# Side-chain swaps in an antibody Fv against a bacterial ABM domain-containing protein

Target, a bacterial ABM domain-containing protein: MIALVVTINIKPGFKDQFMASMMGDARGSNNDEPGCLRFDVLQDNEDENQIHLYEIYKDDAAVEAHRNAPHYVKWREECKDWFATENVRRLATPVYPPPEKWEKRAPVD

Starting Fv, with VH and VL each numbered sequentially: VH: QVQLVQSGAEVKKPGASVKVSCKAFGYTFTDHMIHWVRQAPGQGLEWVGWISPSSGTTNYAQKFQGRVTMTRDTSISTAYMELSRLRSDDTAVYYCARYDILYYNFDIWGQGTMVTVSS VL: DIQMTQSPSSVSASVGDRVTIACRASESIQKDLNWYQQRPGKAPQLLIYAAYKLASGVPSRFSGSGSGTDFTLTINSLQPEDFATYYCQQTFYGPSTFGGGTKLEIK

Here is the predicted structure of the unmutated complex.
Amino acid sequence: MIALVVTINIKPGFKDQFMASMMGDARGSNNDEPGCLRFDVLQDNEDENQIHLYEIYKDDAAVEAHRNAPHYVKWREECKDWFATENVRRLATPVYPPPEKWEKRAPVD
Amino acid sequence: QVQLVQSGAEVKKPGASVKVSCKAFGYTFTDHMIHWVRQAPGQGLEWVGWISPSSGTTNYAQKFQGRVTMTRDTSISTAYMELSRLRSDDTAVYYCARYDILYYNFDIWGQGTMVTVSS
Amino acid sequence: DIQMTQSPSSVSASVGDRVTIACRASESIQKDLNWYQQRPGKAPQLLIYAAYKLASGVPSRFSGSGSGTDFTLTINSLQPEDFATYYCQQTFYGPSTFGGGTKLEIK
């Protein structure tokens, strides 16, 4: 089980467009990827142009499947010019809850 | 020291199969995907596919679908690539490589296994 | 599949020269491009990742640049150990694809 913790700095003036595209990636990941257990989009409370992603995948193959997913590819193309800085990505191992307690989140509209 | 050590050179006839091994040392084998890449004599690099040692999940290049099988044995930290119905244009050096999922690169490569297919 | 095109296919140069190698992707891959060095008879080795980041232990005479579709590897002040074949690789999404290689030969 793999966690990805991502911090994104959105280019000032492009927040609305970025967030519209980001919701497509989030919905696709949560709803259409069997190996994506969580895909949470979090607004930073101090920087309106910064968001955090909390992603949980069942394994490394599921992370690779996300990278090839149509919704992810679409998001990367749509947002390519709206990143203020390089994304900060952290790979982590979920410790709590234990792996056997994780269930895939139900589809969310 | 982190390394991947591959099985020795193979000479095969057309129509045969070959199975190449790739043993991991110096890291937790199940923490990284293993990719297979081949190189025909005097030619460039061609991606064959990957295996997840943790799940056994595989993904193959379309060109090899139906002829390649990737497996692993986690008890001996070893990945395998089997290529069937060999033909002369399968003559190549076959490499295994460790995938760094955070940085999207092949950071450790095996020494290569020469597979020669001749009549 | 994303097609990767390298140019030139080979280049002759002398020790101390500056060499530039190009790689072009058939569609945007942002910065998801790696460079590998392969010395004769050896396995490839990671040289540069994310278009511009040097792998551990790689000398600063190597640099990478570019984004989108057009990428460049530059080698300043060539050394004897730099005569090798260089491959680019896209990692934007699967299947990962390599460029055709650029062979750097001693003049």

All structures and effects on binding described here were computed, and none was measured.

1. VH T57I + VH Y99D + VH I101L + VL S28Q ranked lower than the starting design, which remained the parent, the best design so far. VH Y99 had hydrogen-bonded to target E64, and the aspartate put a negative charge beside that glutamate. VH L101 kept target D60 and L91 but lost V63, while VH I57 still lay against target A61. VL Q28 reached the backbone of target K80, and VL Q30 lost a hydrogen bond to target R76. Charge repulsion was a plausible cause, although the aspartate was not tested alone.

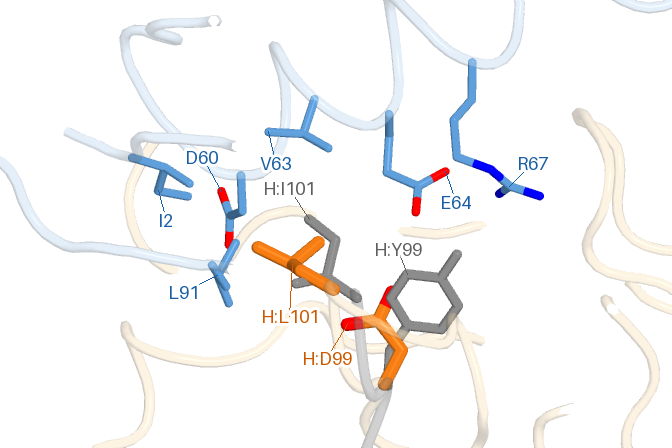
VH I101L and VH Y99D near target D60, V63, E64 and L91, with old side chains in gray, new ones in orange and target residues in blue. The close-ups each come from a single predicted structure, whose polar contacts are dashed; the description keeps to bonds found in a majority of the models.

2. VL T91S scored about level with the parent and was not kept. Both threonine and serine hydrogen-bonded to target R67 through their backbone, so the missing methyl group probably mattered little. Nearby contacts rearranged without net benefit: VL Q30 traded a bond to target R76 for one to the backbone of target K80, and VL F92 gained contacts with both.

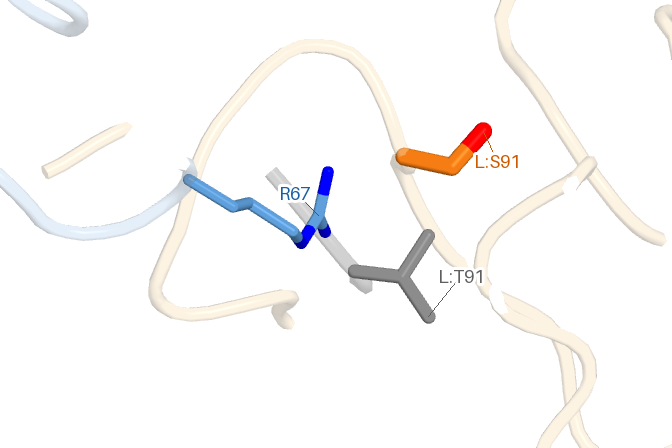
VL T91S beside target R67.

3. With VL S28T + VL Y93L, predicted binding was stronger, and this variant became the parent. VL Y93 had rested against target N68 and V73, whereas the smaller leucine retained only N68. VL position 28 stayed at the fringe, just brushing target E77. Elsewhere, VH S55 gained a hydrogen bond to target D59. The local contacts did not explain the gain, and neither swap could be credited separately.

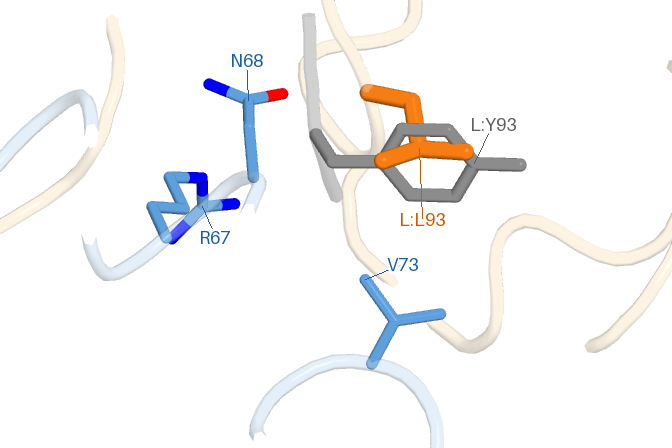
VL Y93L with target R67, N68 and V73.

4. VH I101Y ranked far lower than the parent. Isoleucine had fitted against target D60, V63 and L91, where a helix and a strand offered a partly hydrophobic patch. Tyrosine kept D60 and L91 but exchanged V63 for target I2, and the backbone of VH M33 gained a bond to target D60. Because the swap came alone, the loss belonged to it. The long, rigid ring probably suited this patch poorly.

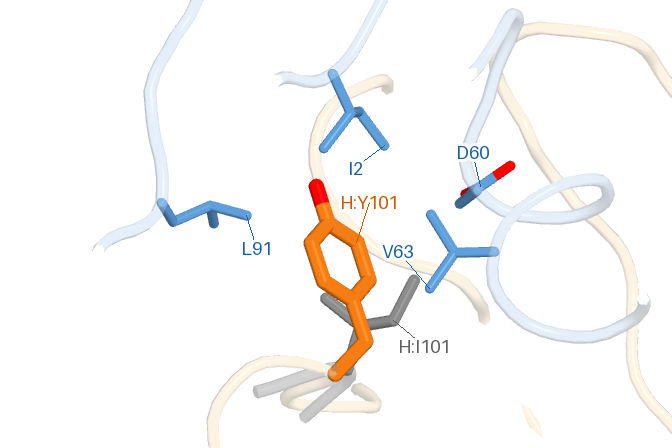
VH I101Y among target I2, D60, V63 and L91.

5. VL G94S left predicted affinity essentially unchanged, so the parent kept its glycine. The hydrogen bond to target N68 came from the backbone at this position and survived the swap. Glycine is sometimes needed for an unusual loop conformation, but here the loop appeared to accommodate a small side chain.

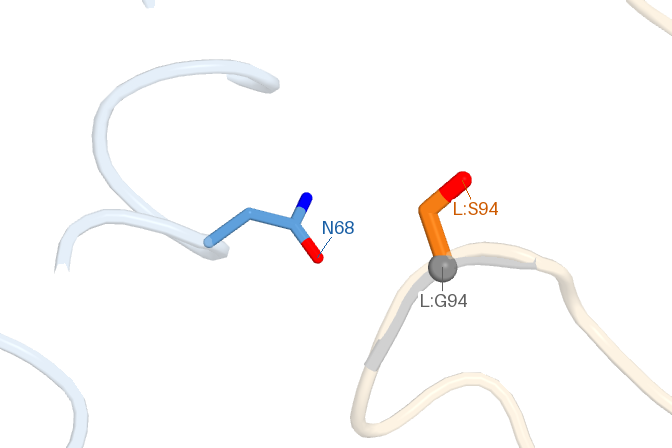
VL G94S next to target N68.

6. For VH H32Y + VH W50H + VH Y99K + VL K53N, predicted binding was much weaker, and the Fv could not be placed reliably on the target. In the parent, VH W50 had covered target A61 and E64, VH Y99 had hydrogen-bonded to E64, and VL K53 had formed a salt bridge with target E86. VH H32 had only grazed target D60. Shrinking the tryptophan and removing the VL lysine's charge could each have cost contacts, but the cause remained unresolved.

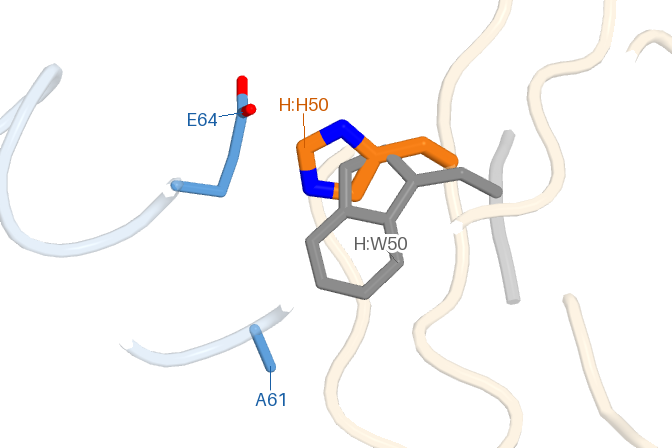
VH W50H with target A61 and E64.

7. VL F92Y scored above the parent and was carried forward. Both rings lay against target R76, and aromatic faces generally pair well with the flat, positively charged end of arginine. The added hydroxyl made no new hydrogen bond to the target, so the contacts offered no clear explanation. A more polar ring may simply have suited this charged surface better.

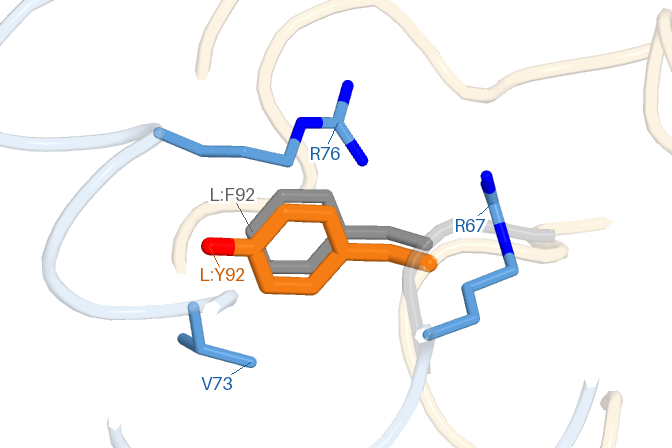
VL F92Y near target R67, V73 and R76.

8. VH M33Y + VL L93D decreased predicted affinity sharply and yielded no trustworthy model of the complex. The methionine had touched target D60, and the leucine target N68. A stiff aromatic ring might have crowded the helix where flexible methionine had fitted, and aspartate might have been costly to strip of water at a site previously held by leucine or tyrosine. Either swap, or both, could have been responsible.

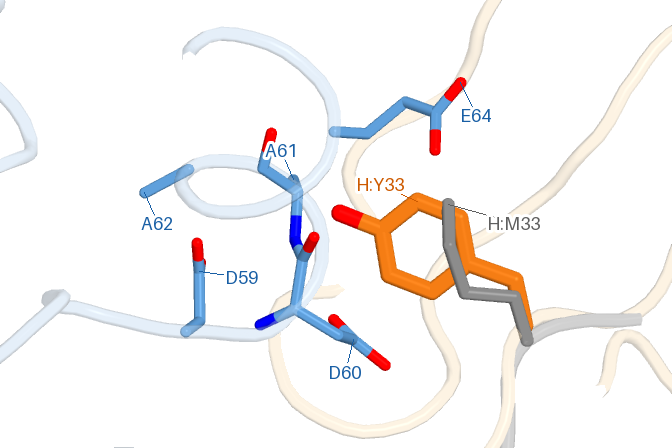
VH M33Y, with the variant laid onto the parent's pose, near target D59, D60, A61 and E64.

9. VH S55I + VH Y99F + VH I101V + VH L102V scored far below the parent, and its binding geometry was uncertain. VH S55 had hydrogen-bonded to target D59, which an isoleucine side chain cannot do, while VH Y99 had only skimmed target E64 and R67. VH I101 and L102 had together covered target D60, V63, R89 and L91. Shortening both to valine may have loosened that packing, a reminder that swaps which look conservative need not be harmless in combination.

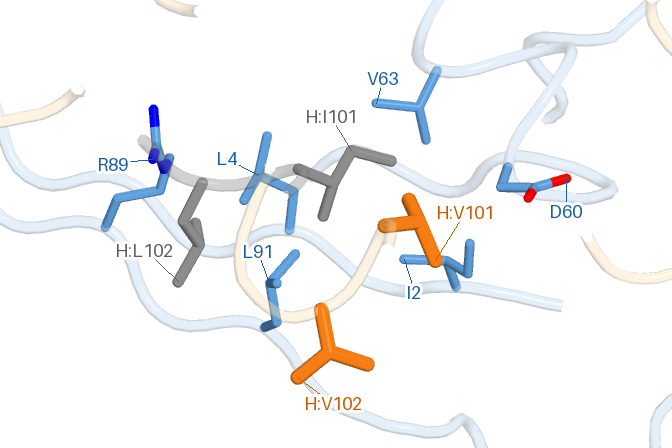
VH I101V and VH L102V with target D60, V63, R89 and L91.

10. VH I101L ranked about the same as the parent and was not adopted. Leucine held on to target D60 and V63 but lost target L91. An aliphatic side chain of equal size was thus tolerated where tyrosine had not been. This also suggested that the drop in variant 1 had involved its other swaps.

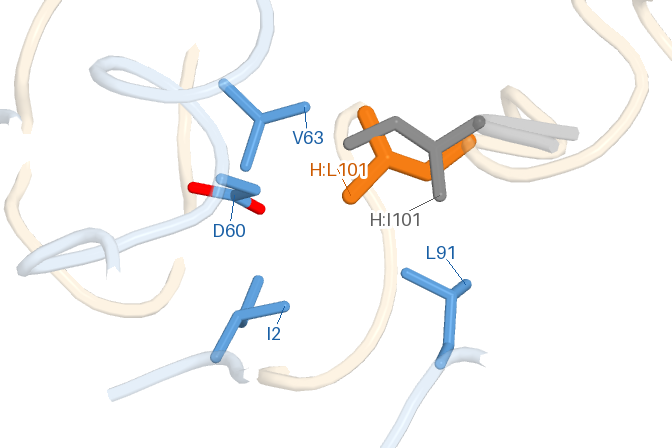
VH I101L among target I2, D60, V63 and L91.

11. Together, VH S54Y + VH I101Q + VH L102Q + VL D32W were expected to hurt binding. VH Q101 kept the isoleucine's packing and added hydrogen bonds to target D60, E64 and R89. VH Q102 bonded to the backbone of target L91 but stopped packing against R89, and VH Y54 settled against target D59. However, VL D32 had formed salt bridges with target R67 and R76, and tryptophan found no lasting contact there. VH S55, VH Y104 and VL Q30 also lost hydrogen bonds. The lost charge pairing, or the cost of burying amides, may have outweighed the gains.

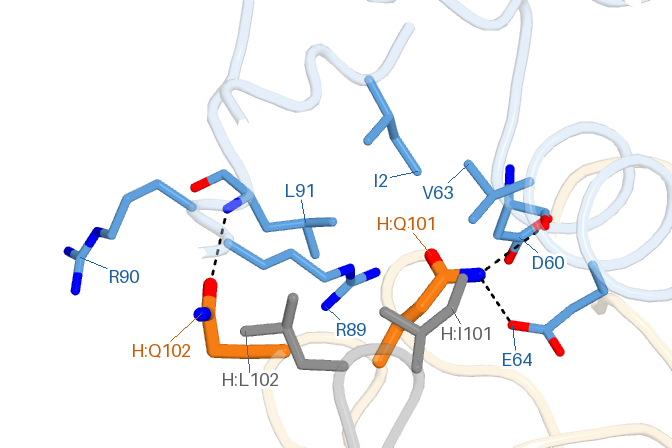
VH I101Q and VH L102Q near target D60, V63, E64, R89 and L91.

12. With VH T57Y + VH L102V + VH Y104K + VL Q30Y, predicted affinity decreased greatly, and no dependable arrangement of the complex emerged. In the parent, VH T57 had touched target A61, and VH L102 had lain across target R89 and L91. VH Y104 had hydrogen-bonded to target R67 and R89, and VL Q30 to the backbone of target R76. Added bulk, a shorter hydrophobic side chain and a lysine among arginines were all possible causes.

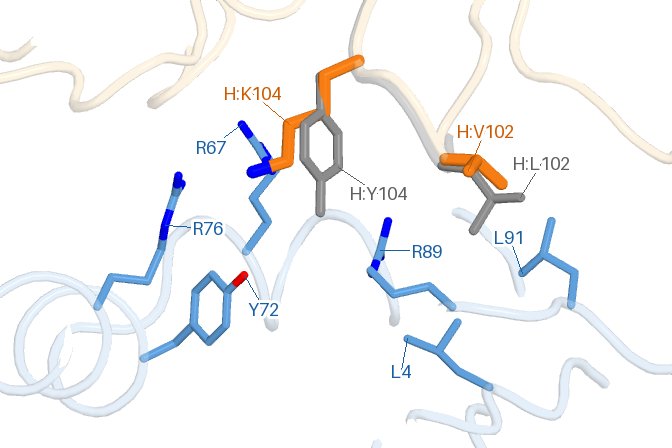
VH Y104K and VH L102V, with the variant laid onto the parent's pose, near target R67, R76, R89 and L91.

13. VH S54R + VH Y99R + VH L102N + VH Y104S ranked far lower, with a model too uncertain to show new contacts. VH S54 and Y99 had made only glancing contact in the parent, whereas VH L102 and Y104 had engaged target R67, R89 and L91. Asparagine and serine would have offered much less packing surface. Any attraction between the new arginines and target D59, D60 or E64 evidently did not rescue the combination.

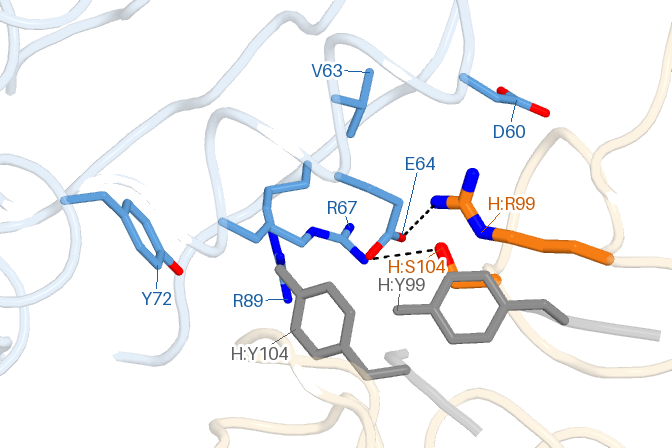
VH Y99R and VH Y104S with target D60, E64, R67 and R89.

14. VH S54N + VL Y52M + VL K53R + VL Y92Q made predicted binding much weaker, and the Fv shifted on the target. VL K53 had paired with target E86, which VL Y52 had brushed, but neither replacement held a stable contact. Keeping the positive charge therefore did not guarantee the salt bridge. VH N54 bonded to target D59 as VH S55 let go, and VL Q92 still touched target R76 while its backbone bonded to R67. VL E27 gained a salt bridge to target R76 but approached the like-charged E77, and VH L102 lost its packing on target R89. The shifted fit seemed poorer overall.

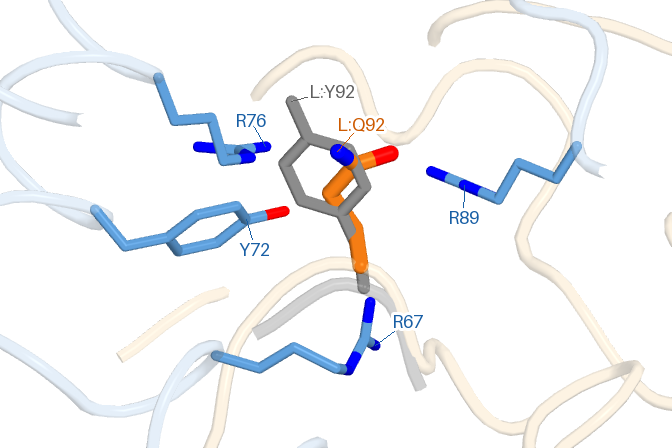
VL Y92Q, with the parent laid onto the new pose, near target R67, Y72, R76 and R89.

15. VH Y104R was expected neither to help nor to hurt appreciably, and the parent stayed. Arginine still lay against target R67, but it gave up the tyrosine's hydrogen bonds to target R67 and R89 and brought positive charge close to R67 and R76. VL D32 and T91 also lost their bonds to R67. New contacts may have compensated: VH M33 met target A61, VH Y99 met target E64, and the VH I101 backbone bonded to target R67.

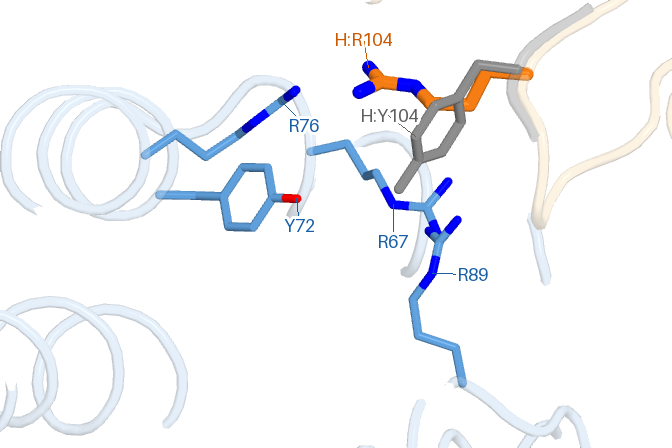
VH Y104R among target R67, Y72, R76 and R89.

16. After VL Q30D, predicted binding was about as strong as before, and the swap was set aside. Glutamine had hydrogen-bonded to the backbone of target R76. Aspartate stayed against that residue and formed a salt bridge with its side chain instead. One polar interaction had apparently replaced another of similar worth.

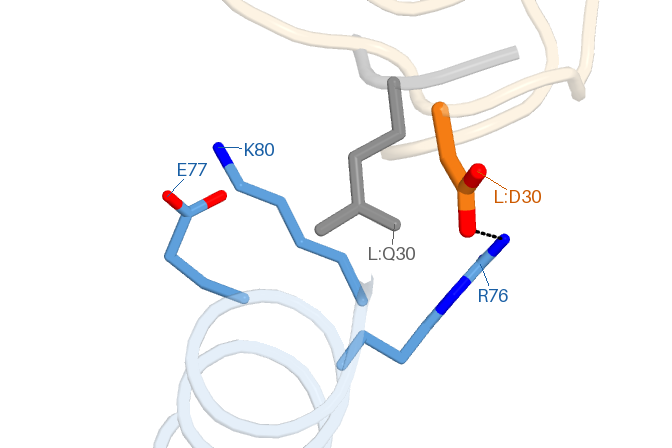
VL Q30D near target R76, E77 and K80.

17. VH I101L + VH Y104R + VL Q30D + VL G94S increased predicted affinity and became the parent. VH L101 retained target D60, V63 and L91, added E64, and bonded through its backbone to R67. VH R104 again lay against target R67 despite the like charge, VL D30 formed its salt bridge to target R76, and VL S94 kept the backbone bond to target N68. VH M33 and Y99 gained packing on target A61 and E64, respectively, while VH W50 lost target E64, VH S55 its bond to target D59, and VL D32 its bridge to target R67. Each swap had been roughly neutral alone, so small benefits may have added up or depended on one another.

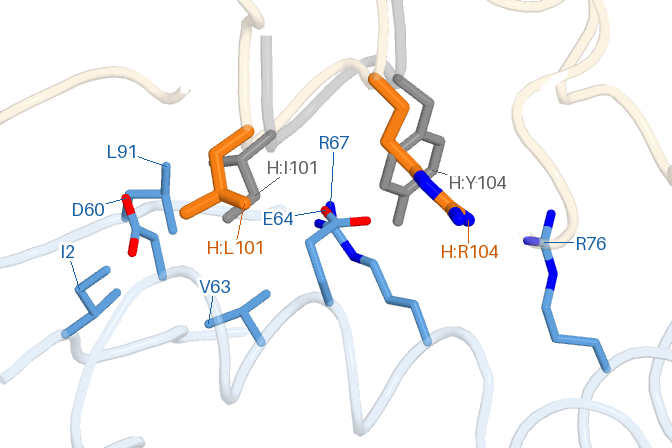
VH I101L and VH Y104R with target D60, V63, E64, R67, R76 and L91.

Variant 17 was the best design overall and ranked far higher than the start, with a confidently predicted interface. It carried VH I101L + VH Y104R + VL S28T + VL Q30D + VL F92Y + VL Y93L + VL G94S.

Final design: VH: QVQLVQSGAEVKKPGASVKVSCKAFGYTFTDHMIHWVRQAPGQGLEWVGWISPSSGTTNYAQKFQGRVTMTRDTSISTAYMELSRLRSDDTAVYYCARYDLLYRNFDIWGQGTMVTVSS VL: DIQMTQSPSSVSASVGDRVTIACRASETIDKDLNWYQQRPGKAPQLLIYAAYKLASGVPSRFSGSGSGTDFTLTINSLQPEDFATYYCQQTYLSPSTFGGGTKLEIK

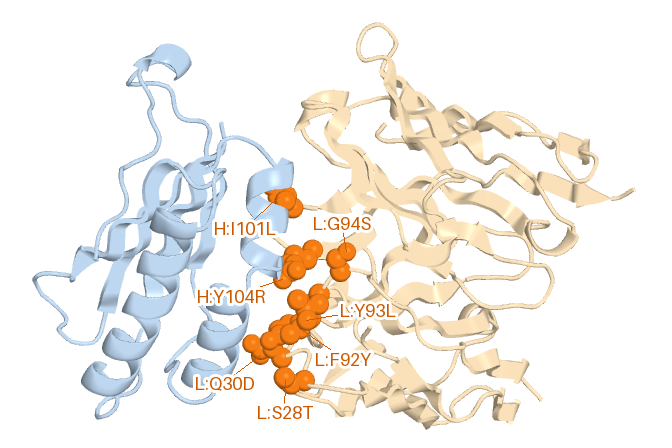
The whole final complex, with the target in pale blue, the binder in pale orange and the side chains that differ from the start as orange spheres.

On the VH side, the predictions favored packing against the target helix at D60, A61, V63 and E64 and the strand at R89 and L91. Medium-sized aliphatic side chains served here: isoleucine or leucine at VH 101, and leucine at VH 102. VH M33, W50 and T57 covered the helix, while the hydroxyls of VH S52 and Y99 met target D60 and E64. VH 104 accepted tyrosine or arginine, both long enough to lie against target R67.

On the VL side, the predictions favored complementary charge, with aspartates at VL 30 and 32 facing target R76, and VL K53, supported by VL Y52, facing target E86. Tyrosine at VL 92, against target V73 and R76, was the only swap predicted to help on its own. Leucine at VL 93 and the backbone of a small residue at VL 94 held target N68.

The clearest thing to avoid was tyrosine at VH 101. The predictions also disfavored every variant that replaced VH M33, W50, Y99 or L102, or VL D32 or K53, although those swaps always came with others. Overall, they favored keeping the aliphatic packing and the salt bridges to target R76 and E86, and combining swaps that were individually tolerated.